# A nanobody against a DtxR-family repressor

A glutamate stood out on one helix of the target, a charged side chain with methionine, tyrosine, leucine and phenylalanine close by. The target was an iron (metal) dependent repressor of the DtxR family from Sharpea, possibly a single domain of it, and the binder was a 121-residue nanobody. All structures and binding effects described here were predicted by computation, not measured.

Target sequence: MEERHLTESEEDYLESVLMITKEKGVCHSVDIVNHLQHRKSSVSVALSKLEEKGYLRKEGRDIILSDAGMKAAMHVYERHLFFKNTLMELGIDENQAEEEACAIEHDISDDTFRRIQARVQELRGEQ

Starting nanobody: QVQLQESGGGLVQAGGSLRLSCAASRSFSDVFFMNWYRQPPGMQRELVATIIGRGTTTYADSVKGRFTISRDRARNTVYLQMNSLKPEDTGVYYCNAKEYNGDEPKFEDYWGQGTQVTVSS

A model of the two together, with the target as the first chain:
């Protein structure tokens, strides 16, 4: 598997494919257009680049995450929800929490994320 | 391929607490979602809580602050701690898992048989 790195935008696309597939059972490009509200041409370019990098493949209209794509998407999605929910618990309004969660989730290492997550869960009494 | 078994339901007075358990017949891969759904009498099944991967949780607005989903990885078990129960929490509670195992391009979807929760006023 030849992988370099993912941009924040690329991670958002992979996350979108995961969420759509989880909800609908299958993901088509139009679902991503509607989910992210990006232009169809931008979605097409992003999907082609991610396919070239080995994070997904196209089978007809179906957009299917590879194992690497699924792991990357899950990683981003879990971090996104964690930061959004934590910010909202601190009293940050949902729209701002969403925006700031997106900004944070791409810049933090997995080790740092896991340490923060574990500490916050401990403080909430979650095990 | 995976069997889910709920337990812990029952009859409880409003304001009370219950703890539901969902035992899985094996451990899941790294890419999975565990969900609790409920089906109130005469209504459609609705999502209550989700635990993702290693432990990020989300909740329906109607239960936020009262319910806590958690997980025991060693026992392959997910819990739903339900506090401050209300009559509107009455329903059949279902455990659901979605797993990506790499052999198929789609999530495998597993459901338990459900456990009844009845909250009397």
């Amino acid at each position: 598997m030849e992988e370099r790195h993912l941009t924040e935008s690329e991670e958002d696309y992979l996350e979108s494919v995961l969420m759509i597939t989880k909800e609908k059972g299958v993901c088509h490009s139009v679902d991503i257009v509607n989910h992210l509200q990006h232009r169809k041409s931008s979605v097409s370019v992003a999907l082609s680049k991610l396919e070239e990098k080995g994070y997904l493949r196209k089978e007809g209209r179906d957009i299917i995450l590879s194992d690497a794509g699924m792991k990357a998407a899950m990683h981003v999605y879990e971090r996104h929800l964690f930061f959004k929910n934590t910010l909202m618990e601190l009293g940050i309004d949902e729209n701002q929490a969403e925006e700031e969660a997106c900004a944070i989730e791409h810049d933090i290492s997995d080790d740092t994320f896991r340490r923060i997550q574990a500490r916050v869960q401990e403080l909430r009494g979650e095990q | 391929q995976v069997q889910l078994q709920e337990s812990g339901g029952g009859l409880v007075q409003a304001g009370g607490s219950l703890r539901l358990s969902c035992a899985a017949s094996r451990s899941f891969s790294d890419v999975f979602f565990m969900n609790w759904y409920r089906q109130p009498p005469g209504m459609q099944r609705e999502l209550v809580a989700t635990i993702i991967g290693r432990g990020t949780t989300t909740y329906a607005d109607s239960v936020k602050g009262r319910f806590t989903i958690s997980r025991d990885r060693a026992r392959n078990t997910v819990y739903l701690q339900m506090n401050s129960l209300k009559p509107e929490d009455t329903g059949v509670y279902y455990c659901n898992a979605k797993e990506y195992n790499g052999d198929e391009p789609k999530f495998e979807d597993y459901w338990g048989q459900g456990t009844q929760v009845t909250v009397s006023s």

Each mutant was made from the best design so far, called the parent, and compared with it. Numbering is sequential along each chain and follows no antibody scheme. Residues belong to the nanobody unless marked as the target's.

## The aromatic residues of CDR3

F107→G removed an aromatic ring from CDR3, the third binding loop. The model could not place the starting design reliably on the target, so the contacts of F107 were unknown. Predicted binding was reduced. The mutant's placement was also uncertain, leaving no contacts to explain the result.

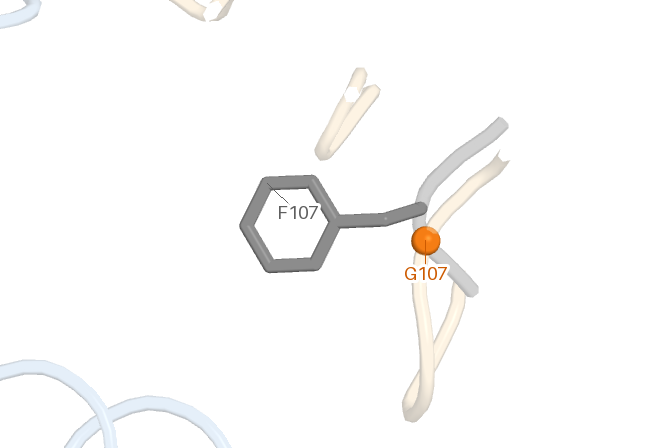
F107→G, with the old binder laid onto the new pose, the old side chain gray and the new residue orange; target residues, blue in other close-ups, were too distant to draw. Dashes in these pictures mark polar contacts in a single prediction; the discussion ignores those that don't recur across predictions.

Y100→D exchanged another CDR3 ring, its partners likewise unknown, for a short acidic side chain. By the model, this mutant was less likely to bind. It found no dependable pose either, so a need for aromatic surface here was only a guess.

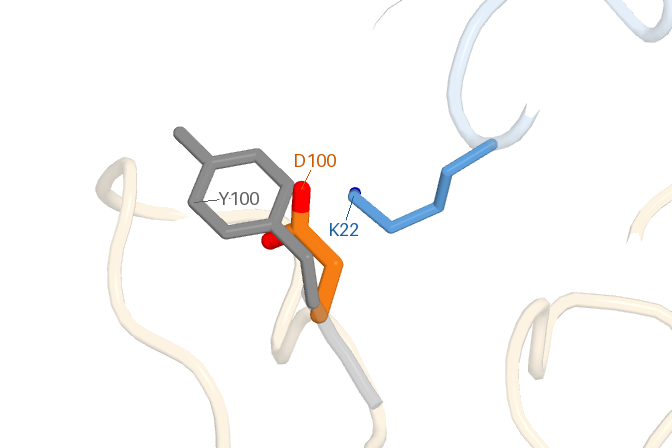
Y100→D near target K22, with the old binder laid onto the new pose.

T58→V + Y100→F removed a hydroxyl from each of CDR2 and CDR3, at positions with no established contacts. The pair reduced predicted binding. The complex remained ill defined, and the effects of the two mutations could not be separated.

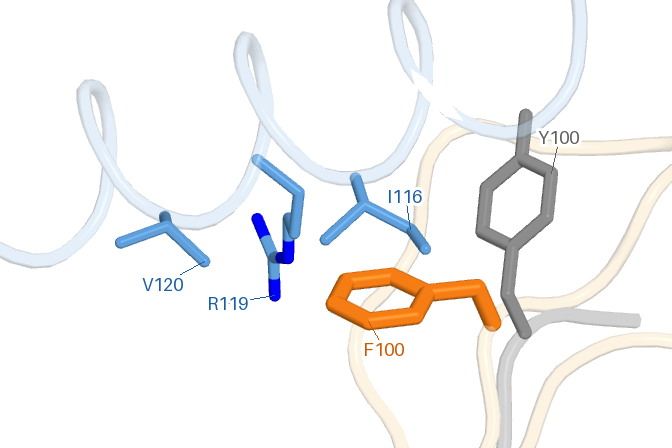
Y100→F near target I116, R119 and V120, with the old binder laid onto the new pose.

## The CDR2 loop

I52→L moved the branch point of a hydrophobic CDR2 side chain whose partners were unknown. Predicted binding improved, and the mutant became the parent. A credible complex now appeared, with L52 resting against target Y77 and E78. Leucine branches farther from the backbone than isoleucine, which may have let the loop settle against this helix.

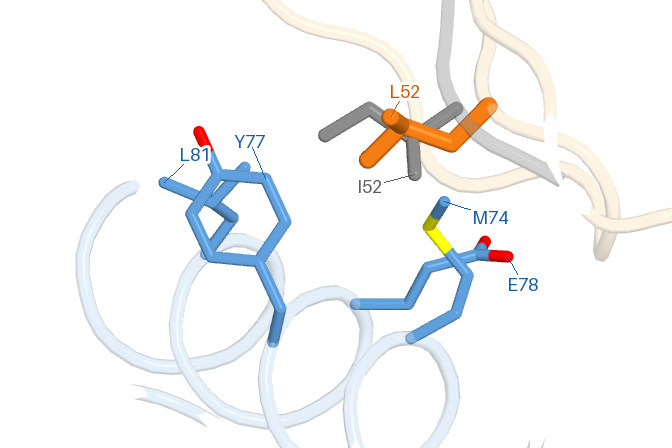
I52→L beside target M74, Y77, E78 and L81.

T57→K put a long, positive side chain in place of a threonine that hydrogen-bonded to target E126. The model judged this mutant less likely to bind and could no longer position it reliably. Although lysine complements glutamate in charge, it was probably too long to reproduce the threonine's close hydrogen bond.

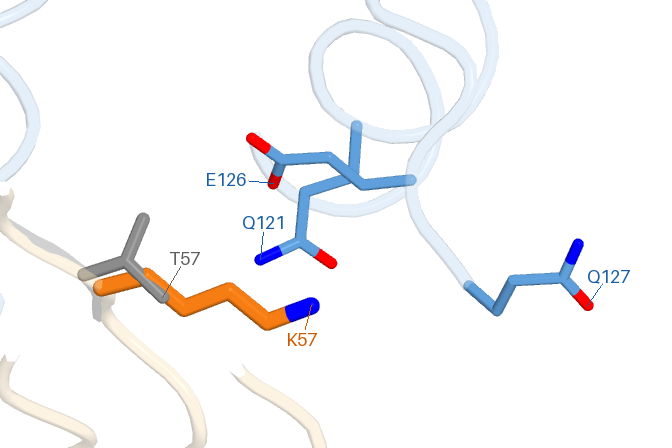
T57→K with target Q121, E126 and Q127.

R54→G removed an arginine that lay against target H75 and E78, hydrogen-bonded to target H75 and formed a salt bridge with target D110, while sitting near the like charge of target R114. Predicted binding was essentially unchanged, and the parent was retained. G54 kept the backbone hydrogen bond to target E78, but the hydrogen bonds from T57 and Y59 to target E126 were lost, as was the contact of framework T68 with that residue. Relief of charge repulsion may have offset the losses.

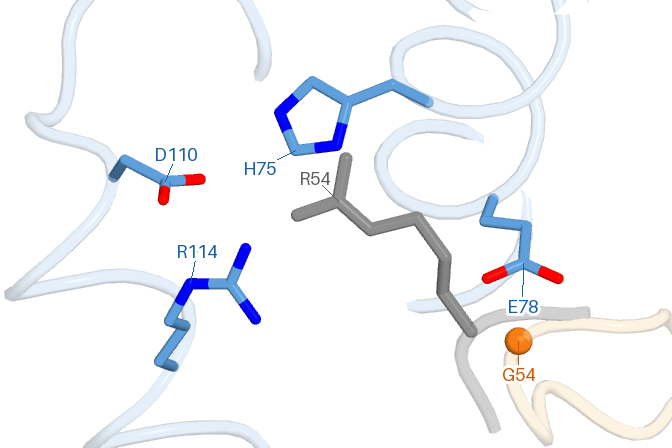
R54→G with target H75, E78, D110 and R114.

G55→S added a small side chain to a glycine whose backbone hydrogen-bonded to target E78 and Q121. Predicted binding was reduced, and no clear pose remained. The loop probably needed either the small size of glycine or the unusual backbone angles it permits to make those bonds.

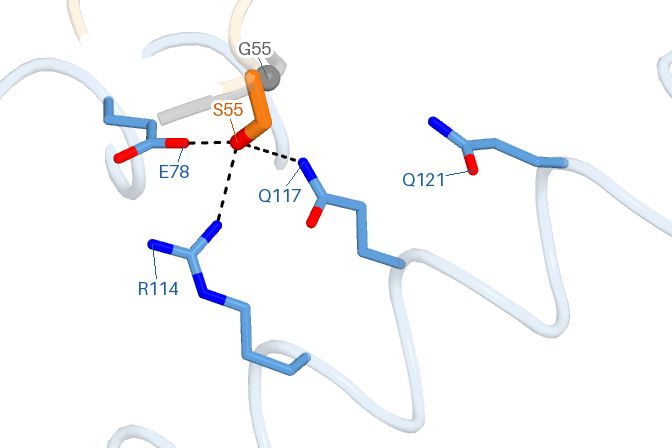
G55→S with target E78, R114, Q117 and Q121.

## The middle of CDR3

P105→I replaced a proline lying against target I64 with a bulkier, branched residue. This mutant was far less likely to bind, by the model, and lacked a settled position on the target. More hydrophobic surface might seem to suit an isoleucine partner, but the loop may have had no room for it.

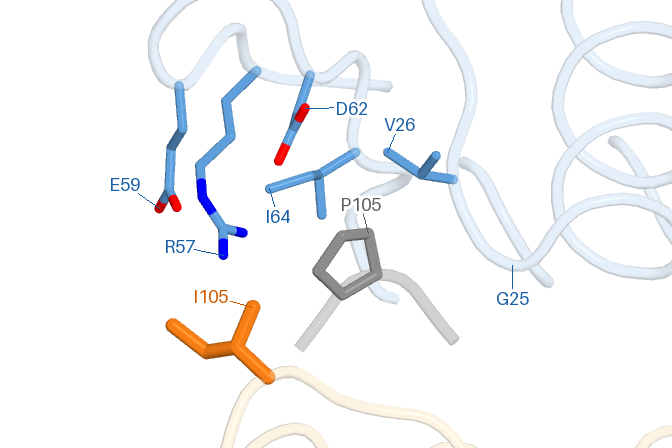
P105→I laid onto the parent's pose, among target G25, V26, R57, E59, D62 and I64.

K106→L + F107→Q changed a lysine that only grazed target G25 and a phenylalanine that nestled against target L18, T21 and K22. Predicted binding was sharply reduced, and the pose became uncertain. Replacing the well-seated ring with a polar amide was a plausible cause, although neither mutation was tested alone.

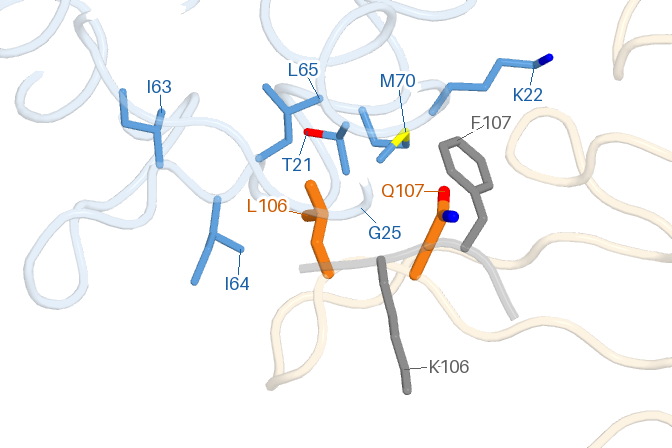
K106→L + F107→Q with target T21, K22, G25, I64 and M70 among the surrounding residues.

## The surface around target Y77

L52→M offered a longer, unbranched side chain where leucine met target Y77 and E78. The mutation improved predicted binding and was carried forward in the new parent. M52 kept both partners and also reached target L81, while F107 lost touch with target T21. The progression from isoleucine through leucine to methionine suggested that reach and flexibility suited this helical surface better than branching.

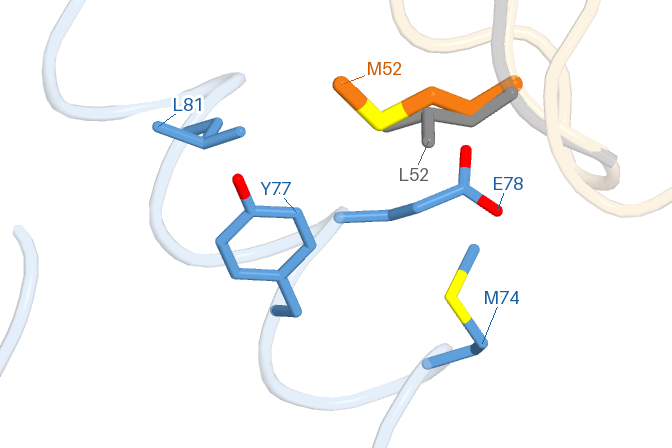
L52→M beside target M74, Y77, E78 and L81.

G55→S + P105→M altered both the glycine bonded through its backbone to target E78 and Q121 and the proline next to target I64. The model rated the double mutant far less likely to bind and gave it no trustworthy pose. Serine at 55 had already been unfavorable alone in the previous parent. Methionine may have added crowding at 105, but its share was not isolated.

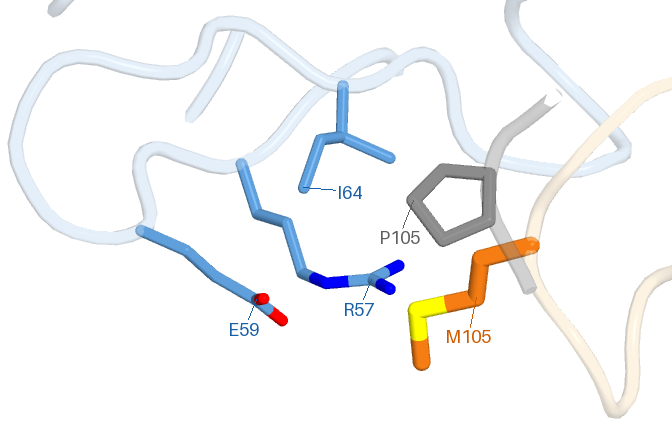
P105→M laid onto the parent's pose, near target R57, E59 and I64.

F33→Y added a hydroxyl to a CDR1 ring seated among target K22, M74 and Y77. Predicted binding was greatly reduced, and the nanobody lost its defined placement. The ring probably occupied a snug, largely nonpolar space, where a hydroxyl would clash or be buried without a partner.

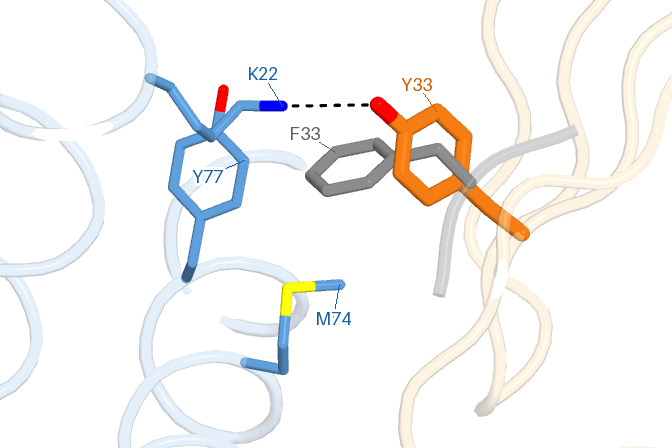
F33→Y among target K22, M74 and Y77.

## The flank of CDR2 and the loop turns

Y59→W enlarged a tyrosine that leaned on target E126 and hydrogen-bonded to it. This reduced predicted binding. W59 only brushed target E89, R124 and E126, and both T57 and framework S70 lost their hold on target E126. The larger ring apparently could not stand in for the tyrosine hydroxyl and disturbed the neighboring contacts.

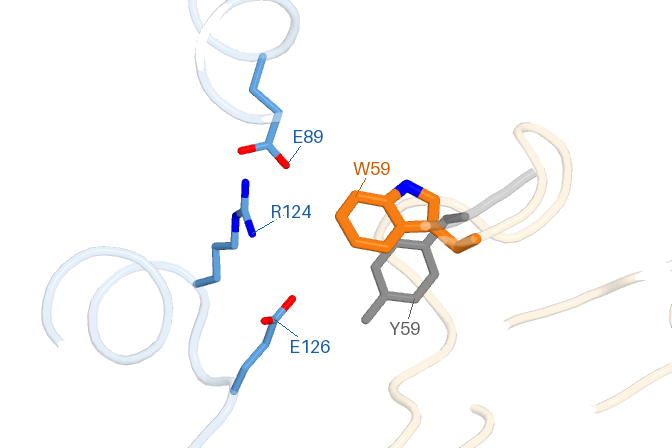
Y59→W with target E89, R124 and E126.

G53→K + G55→T placed side chains on two CDR2 glycines. Both had made backbone hydrogen bonds to target E78, and G55 also to target Q121. By the model, binding became far less likely, and no reliable complex emerged. Crowding or straining of the turn would fit the earlier serine result at 55, though either mutation could have been responsible.

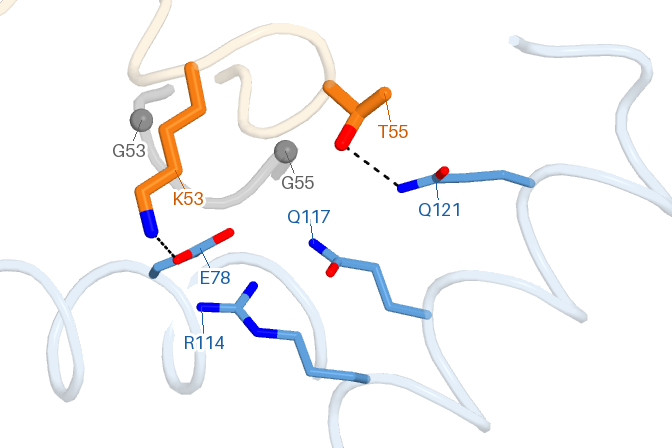
G53→K + G55→T with target E78, R114, Q117 and Q121.

R54→G + P105→G introduced glycine into both CDR2 and CDR3. R54 had engaged target H75, E78, D110 and Q117 while lying near the positive target R114, and P105 had rested on target I64. Predicted binding was greatly improved, and both mutations were kept.

G54 retained its backbone bond to target E78, and G105 lightly touched target T21, G25 and I64. In CDR1, D30 gained a salt bridge with target K71, and both D30 and V31 settled against that lysine. Meanwhile, G53 lost its bond to target E78, and T56 its contact with target L81. Smaller, more flexible residues may have let the nanobody reseat itself and bring CDR1 closer. Because R54→G alone had been neutral, P105→G or the combination seemed responsible, but that earlier parent had carried L52, so the credit remained uncertain.

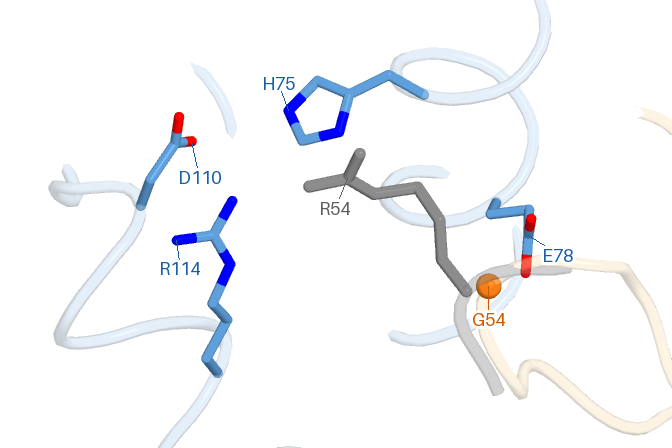
R54→G in the double mutant, with target H75, E78, D110 and R114.

## The interface as a whole

The best design carried I52→M + R54→G + P105→G. By the model, it was far more likely to bind than the starting nanobody, and its interface was predicted with confidence.

Final nanobody: QVQLQESGGGLVQAGGSLRLSCAASRSFSDVFFMNWYRQPPGMQRELVATIMGGGTTTYADSVKGRFTISRDRARNTVYLQMNSLKPEDTGVYYCNAKEYNGDEGKFEDYWGQGTQVTVSS

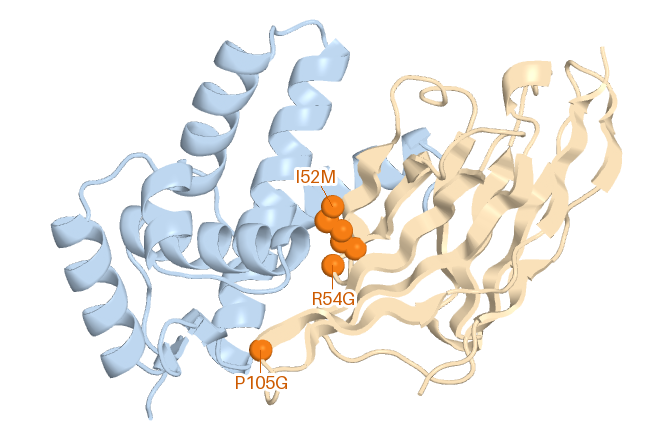
The final complex, with the target pale blue, the nanobody pale orange and the side chains that differ from the start as orange spheres.

The predictions favored a binder that pressed CDR2 closely against target E78. That glutamate hydrogen-bonded to the backbones of G54, G55 and T56 and to the side chain of T56, which also reached target F82 and Q117. Beside this polar center, target M74, Y77 and L81 offered a hydrophobic surface, best met among the residues tried by flexible methionine at 52 and phenylalanine at 33.

Around the center, the favored design presented the hydroxyls of T57 and Y59 to target E126, and acidic D30 and small, nonpolar V31 to target K71. In CDR3, aromatic Y100 lay against target L65 and M70, and F107 against target T21, K22 and M70, while the backbones of G102 and D103 bonded to target R57.

The predictions disfavored adding a side chain at 55, a hydroxyl at 33 or bulk at 105, as well as lysine at 57, tryptophan at 59 and loss of the rings at 100 and 107. They favored compact, glycine-rich turns, closely fitted hydrophobic side chains and well-placed polar groups at the rim.